# Side-chain replacements in a minibinder against TsaE

## The starting interface

The starting design is an 82-residue minibinder that lays its β-strands against the tRNA threonylcarbamoyladenosine biosynthesis protein TsaE from Bacteroidota.

Target sequence: MVLKLTVARETELSMVARKVKAHFSGERIFLLFGAMGVGKTTFVKAMAEAMGVKDIVSSPTFSLVNQYDAPGEGAIFHFDLYRINKVEELLDIGYEEYLYSGNYCFIEWPEKMEGLLPESYVSVVITEQEGGERCFEVQQISSLSNPFLDT

Starting design: GIFFGASEDGSLLAFKTLGKHAVLLLGNYDKKENKIVISAIYEYTGEGSKLLYSSDEELTPKEALKIFKKYIKIVEEKIKNQ

Folding the sequences together gives this model.
């Protein structure tokens, strides 16, 4: 199932977050694809706000994983993998305890995970359109339906 | 390697990382007809995204993979020539 949304302004991201949360309410792992500055981090903060996180402080992070606590939703884990150099850094922090905890996980730069990608996740692809608009293409992905396995 | 996934409704995603670049395929797979339509292949960089390919053409999975690998190679050569 694909959810496609195009927005012109950051103020519309709260609406995007609410629709994504509702449409994928049974999902917990979200992989965010898109260029630097396209809106991935802002989208994660909008999702956290939609889940009831009230004091989202825009602070520099020095860790691979940040945690938000949402009333009634539990923990929200936000990974930013832009700066990892080796996939082993994920193993060193015990990424599986976060990813498979049953809590929400939002992962920026999931391309860096290589063979550690989960078999099932929600893909959030964010592209910049002509005129500065942002297109969100959001879909549940499973490797079980991979048409290229027989090639 | 190349990473692949699809949804139950036929939405298709594939990607390959090339250092600070990524090449991403979005498409649709019709399981009944065993056909793929590639709606987009993007290159992502630290500076933005670039559409490399888009088509309405119905392809076999083998044909679609060949096209994806073609654009991966184009991006690889671009990186080597920097």
């Amino acid at each position: 199932m694909v959810l496609k949304l195009t927005v012109a302004r950051e103020t519309e991201l709260s609406m995007v977050a609410r629709k994504v949360k509702a449409h994928f309410s049974g999902e917990r792992i979200f992989l965010l694809f898109g260029a630097m500055g396209v809106g991935k981090t802002t989208f994660v903060k909008a999702m956290a706000e939609a889940m009831g996180v009230k004091d989202i402080v825009s602070s520099p992070t020095f860790s691979l994983v940040n945690q938000y606590d949402a009333p009634g939703e539990g923990a929200i884990f936000h990974f930013d993998l832009y700066r990892i150099n080796k996939v082993e850094e994920l193993l060193d922090i015990g990424y599986e305890e976060y990813l498979y905890s049953g809590n929400y996980c939002f992962i920026e730069w999931p391309e860096k995970m290589e063979g550690l990608l989960p078999e099932s996740y929600v893909s959030v692809v964010i592209t910049e359109q002509e005129g500065g608009e942002r297109c969100f293409e959001v879909q549940q992905i499973s490797s079980l339906s991979n048409p290229f396995l027989d090639t | 390697g190349i990473f692949f996934g699809a949804s139950e409704d036929g939405s298709l995603l594939a990607f390959k990382t090339l250092g600070k670049h990524a090449v991403l395929l979005l498409g649709n797979y019709d399981k009944k007809e065993n056909k793929i339509v590639i709606s987009a292949i993007y290159e992502y960089t630290g500076e933005g995204s670039k559409l490399l390919y888009s088509s309405d053409e119905e392809l076999t999975p083998k044909e679609a993979l060949k096209i994806f690998k073609k654009y991966i190679k184009i991006v690889e050569e671009k990186i080597k020539n920097q």

Binder residues Leu13, Phe15 and Leu24 gather around target Phe33, while binder Ala6 forms a backbone hydrogen bond with target Ser142. Binder Phe4, Leu12, Tyr29, Ile36, Ala64 and Leu65 meet the target's C-terminal loop around Pro147 and Phe148.

All structures and binding effects described here come from computation rather than experiment. Each mutant makes one replacement in the best design so far and is compared with it, and only improvements are carried forward.

## Strands 1 and 2 against the target's loops

Phe3Leu leaves predicted binding essentially unchanged. The ring on strand 1 rests against target Glu114, Gly115 and Leu117, whereas leucine reaches only Glu114. Binder Ala64 also loses contact with target Phe148. The missing contacts appear to contribute little.

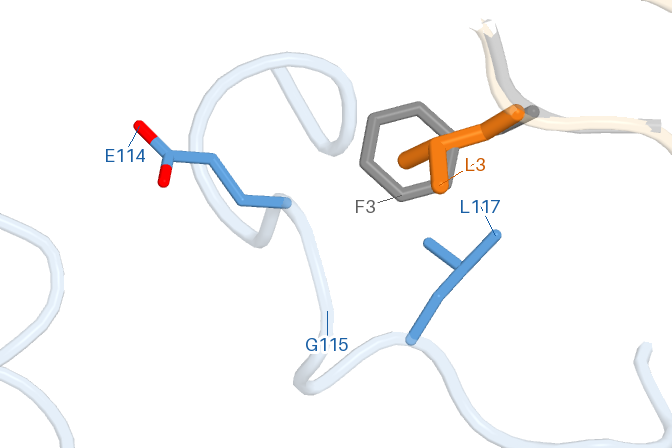
Phe3Leu, with the old side chain in gray, the new one in orange, and target Glu114, Gly115 and Leu117 in blue. In every panel, a dashed line is a polar contact in that particular model; only those that persist from model to model count as bonds in the text.

With Phe3Arg, predicted binding is again about the same. Arginine gives up target Gly115 and Leu117 but lies against Glu114 and hydrogen-bonds to its backbone. The position seems to tolerate a charge without profiting from it.

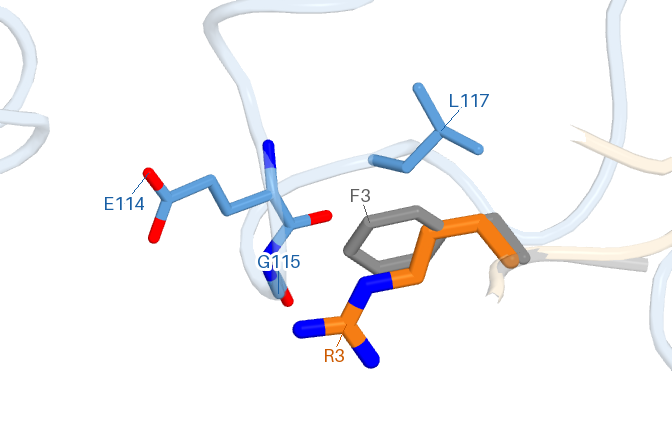
Phe3Arg beside target Glu114, Gly115 and Leu117.

Leu12His, on strand 2, reduces predicted binding. Leucine sits against target Pro147 and Phe148, but the histidine cannot be placed reliably. A polar ring may suit this nonpolar patch poorly, although that explanation remains tentative.

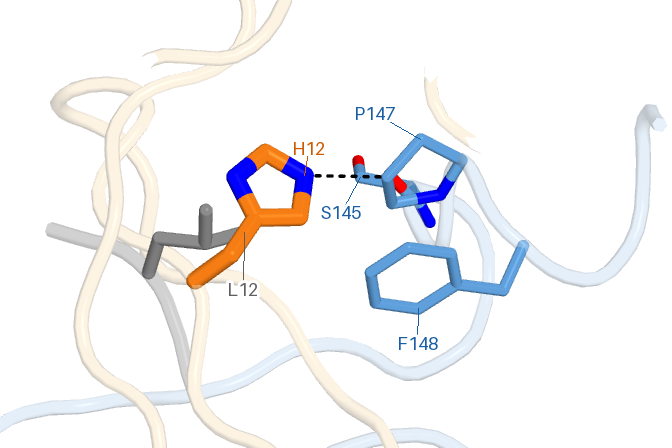
Leu12His with target Ser145, Pro147 and Phe148.

## The surface around target Glu111 and Trp109

Ala22Leu greatly improves predicted binding and is carried forward. Both side chains touch target Glu111 from strand 3, but leucine offers more nonpolar surface and probably fills the space better. Elsewhere, binder Leu13 gains contacts with target Tyr121 and Ile141, and binder Tyr44 gains a hydrogen bond to target Thr127, suggesting that the sheet settles more snugly.

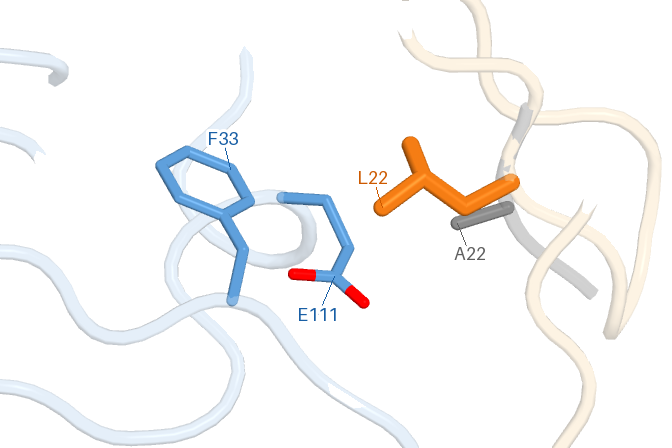
Ala22Leu near target Phe33 and Glu111.

Predicted binding improves with Gly46Pro, which joins the best design so far. The loop glycine only grazes target Met36 and Trp109. Proline nestles against target Tyr82 and Trp109, and its backbone hydrogen-bonds to that of Met36. Its ring suits aromatic neighbors and may also steady the loop.

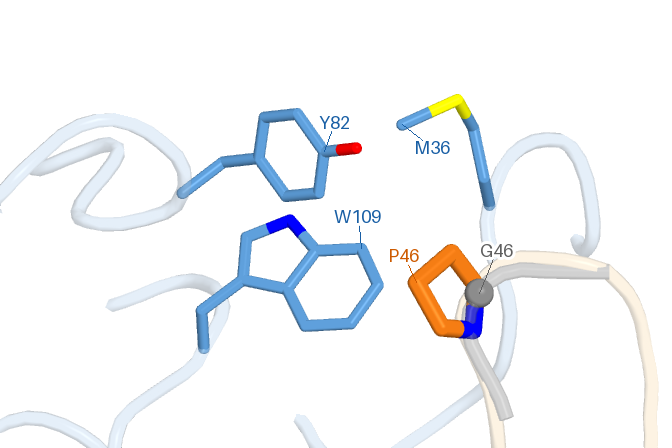
Gly46Pro among target Met36, Tyr82 and Trp109.

## Strands 1 and 2 across the target's sheet and tail

Gly5Ile sharply reduces predicted binding. Glycine on strand 1 makes only glancing contact around target Ser142, while isoleucine presses against target Tyr121, Ile141, Ser142 and Ser143. Binder Ser7 and Glu8 gain contacts too, but the losses include the hydrogen bonds from binder Ala6 to target Ser142 and from binder Tyr44 to target Thr127. The added bulk probably pushes the strand out of position.

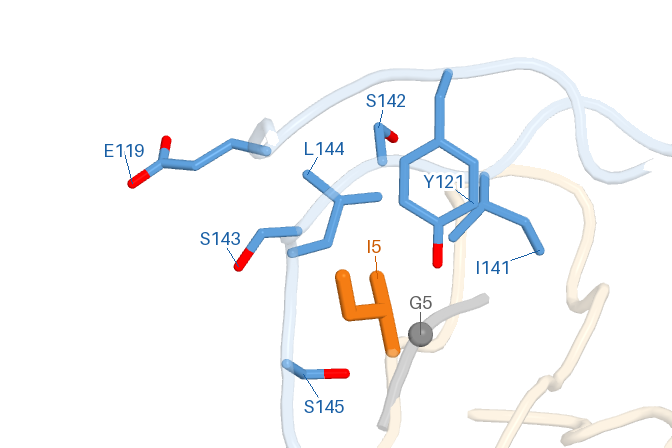
Gly5Ile with target Tyr121 and the stretch from Ile141 to Ser145.

The Phe15Ile mutant shows a large reduction in predicted binding. Phenylalanine on strand 2 spans target Phe33, Glu111 and Leu117, of which the shorter isoleucine retains only Phe33. Binder Leu24 also leaves target Phe33, and binder Tyr44 and Pro46 lose their hydrogen bonds to the target. The broad ring thus appears to support the surrounding interface.

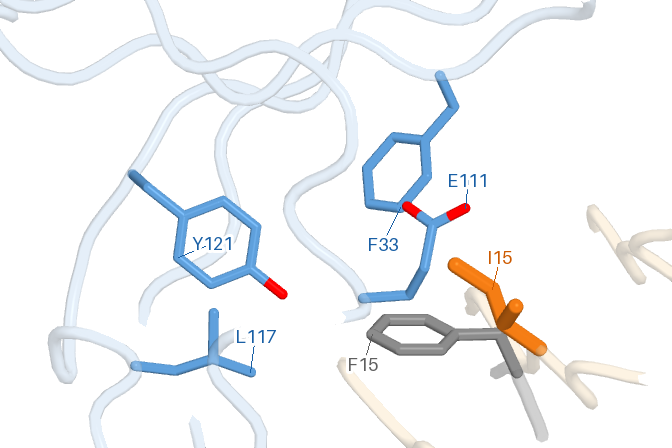
Phe15Ile facing target Phe33, Glu111, Leu117 and Tyr121.

Predicted binding is much reduced by Leu12Tyr. Leucine at this stage rests on target Pro147. Tyrosine trades that contact for target Asn146 and Phe148, including a hydrogen bond to Asn146, and binder Phe4 picks up target Leu149. Together with the histidine mutant, this suggests that an aliphatic fit against Pro147 is worth more than the contacts a polar ring offers.

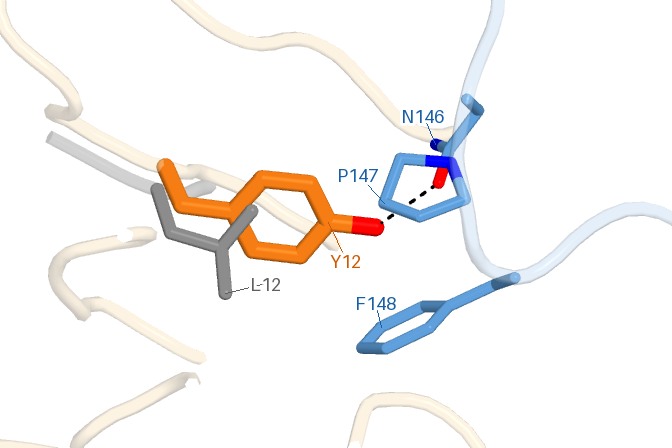
Leu12Tyr alongside target Asn146, Pro147 and Phe148.

## The margins of the interface

Gly48Ser makes no appreciable difference to predicted binding. Either residue on strand 5 merely brushes target Ala35, so the added hydroxyl apparently finds no partner.

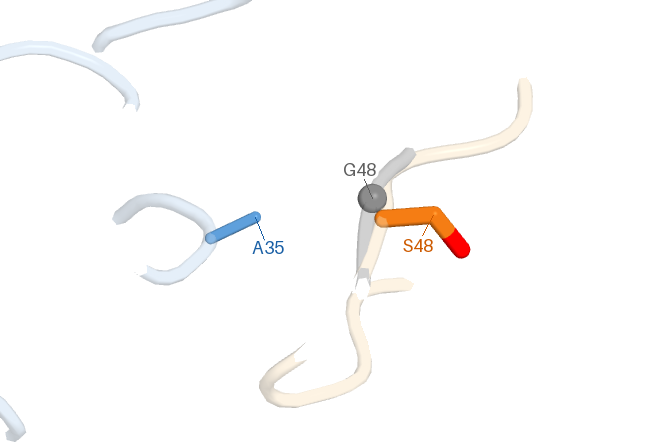
Gly48Ser near target Ala35.

Ser11Phe, on strand 2, strongly reduces predicted binding. Both residues lie against target Gln139, and binder Asp9 loses its packing against target Met1. A large nonpolar ring may fit badly beside the polar glutamine, but these modest contact changes do not explain the size of the effect.

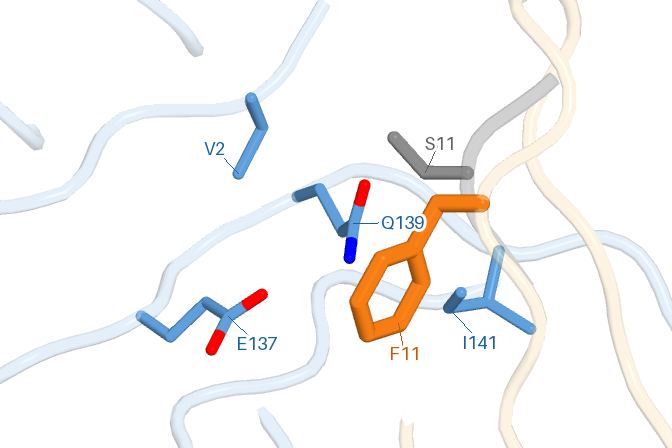
Ser11Phe with target Val2, Glu137, Gln139 and Ile141.

For Phe3Met, predicted binding stays level. Phenylalanine now touches target Leu117, Tyr121 and Ser143, and the flexible methionine keeps only Leu117. As with leucine and arginine, the ring's wider reach seems dispensable.

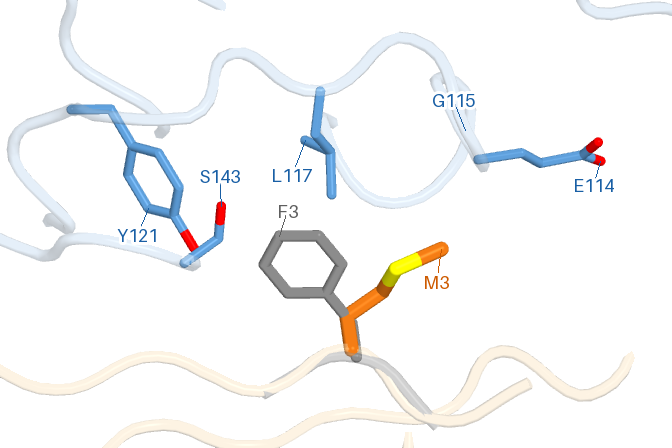
Phe3Met amid target Glu114, Gly115, Leu117, Tyr121 and Ser143.

## Around target Phe33 and Phe148

Leu24Phe reduces predicted binding by a wide margin. Both side chains contact target Phe33 and Val125 from strand 3. Although binder Ile36 gains target Pro147, binder Leu13 loses target Tyr121 and binder Tyr44 loses its hydrogen bond to target Thr127. The larger, stiffer ring probably crowds a site that leucine already fills.

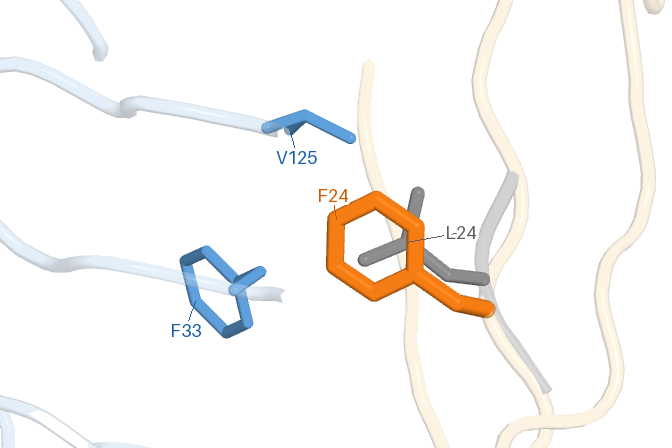
Leu24Phe against target Phe33 and Val125.

Phe4Ala improves predicted binding and is retained. Phenylalanine on strand 1 touches target Asn146 and Phe148, and alanine keeps just Phe148. Meanwhile, binder Phe3, Leu26 and Ile36 gain contacts with target Gly115, Glu137 and Pro147, respectively. Removing the ring may give the target's tail room to settle.

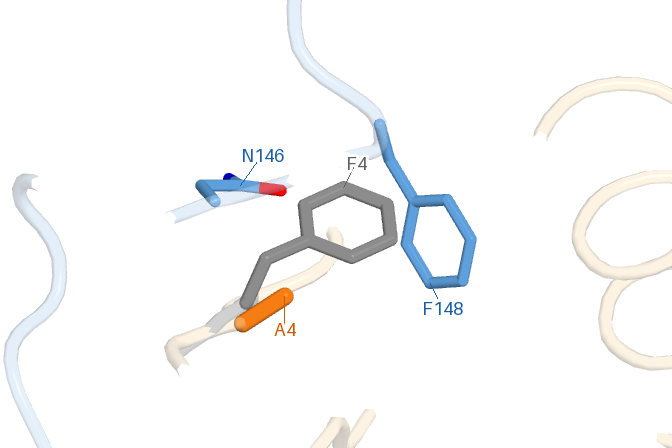
Phe4Ala beside target Asn146 and Phe148.

## Near target Gly34, Ala35 and Pro147

With Tyr44Ile, predicted binding is improved, and this mutant becomes the best design so far. Isoleucine on strand 4 keeps the contact with target Gly34 but gives up tyrosine's hydrogen bond to target Thr127. Binder Ala6 gains a backbone hydrogen bond with target Ser145, while binder Phe3 loses target Gly115. The preference of β-branched residues for strands may help. The Thr127 bond is apparently not essential, so its loss alone is unlikely to explain the earlier reductions.

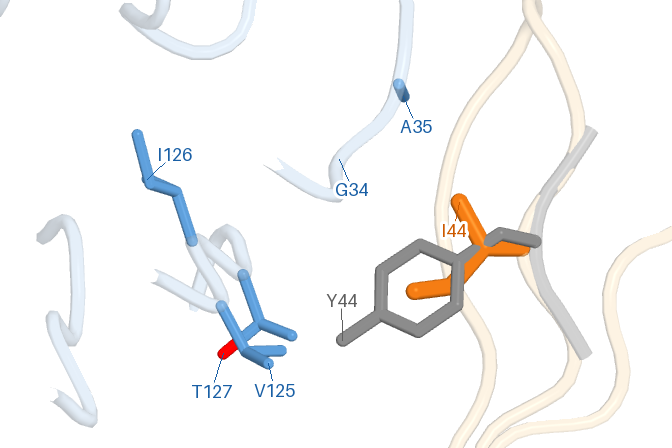
Tyr44Ile with target Gly34, Ala35, Val125, Ile126 and Thr127.

Glu47Leu leaves predicted binding about where it was. This loop position hardly reaches target Ala35 with either side chain, which probably explains why exchanging a charge for a nonpolar group matters so little.

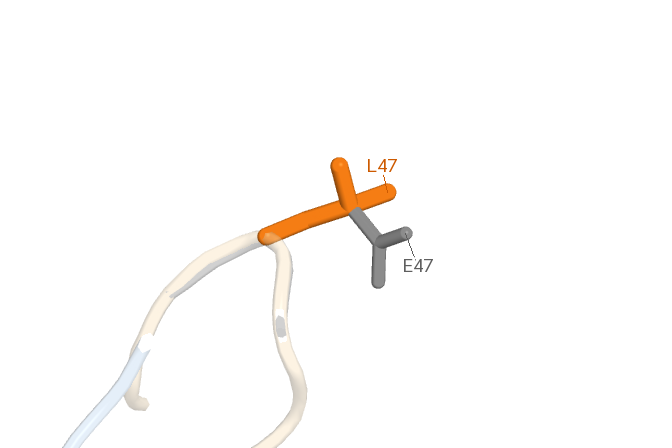
Glu47Leu, with no target residue close enough to be drawn.

Predicted binding is effectively unchanged by Tyr29Phe. Both rings on strand 3 lie against target Pro147, so the hydroxyl appears unnecessary for that contact.

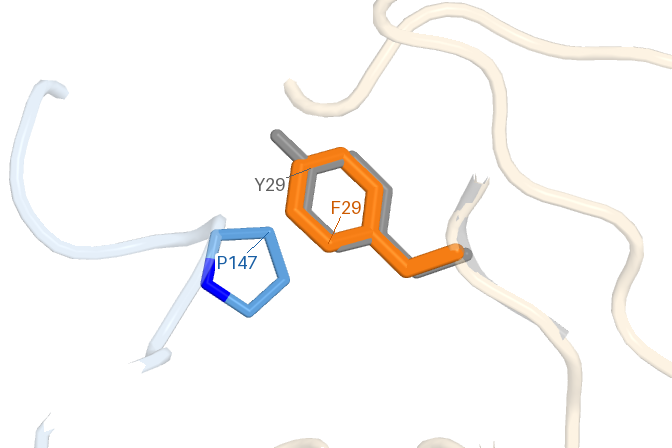
Tyr29Phe next to target Pro147.

## The interface as a whole

The best design overall combines Phe4Ala, Ala22Leu, Tyr44Ile and Gly46Pro. Its predicted binding is greatly improved over the start, and its interface is modelled with confidence.

Final design: GIFAGASEDGSLLAFKTLGKHLVLLLGNYDKKENKIVISAIYEITPEGSKLLYSSDEELTPKEALKIFKKYIKIVEEKIKNQ

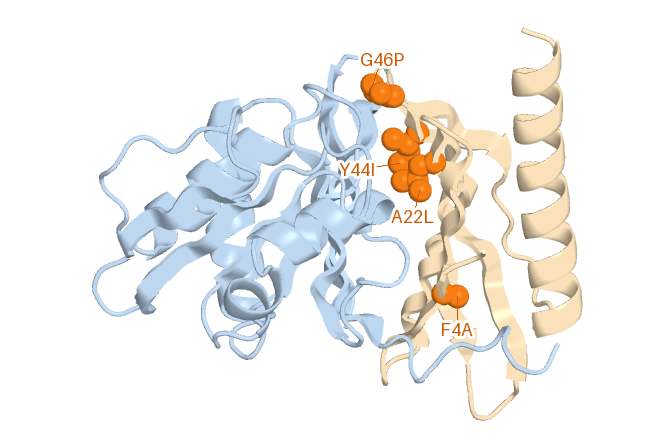
The final complex, with the target in pale blue, the binder in pale orange, and the side chains that differ from the start as orange spheres.

The predictions favor a closely fitted nonpolar cluster around target Phe33, made of binder Leu13, an aromatic ring at position 15 and leucines at 22 and 24. They also favor binder Leu12 against target Pro147, binder Pro46 against target Tyr82 and Trp109, and isoleucine over tyrosine at binder position 44. Small residues are preferred at binder positions 4 and 5, next to the backbone hydrogen bonds of Ala6, and at position 11 beside target Gln139. Binder positions 3, 29, 47 and 48 tolerate the replacements tried.

The changes to avoid, according to these predictions, are added bulk at binder positions 5, 11 and 24, polar rings at 12, and a shorter, branched side chain at 15. A side chain that fits the available space appears to serve this target better than one that simply touches more of it.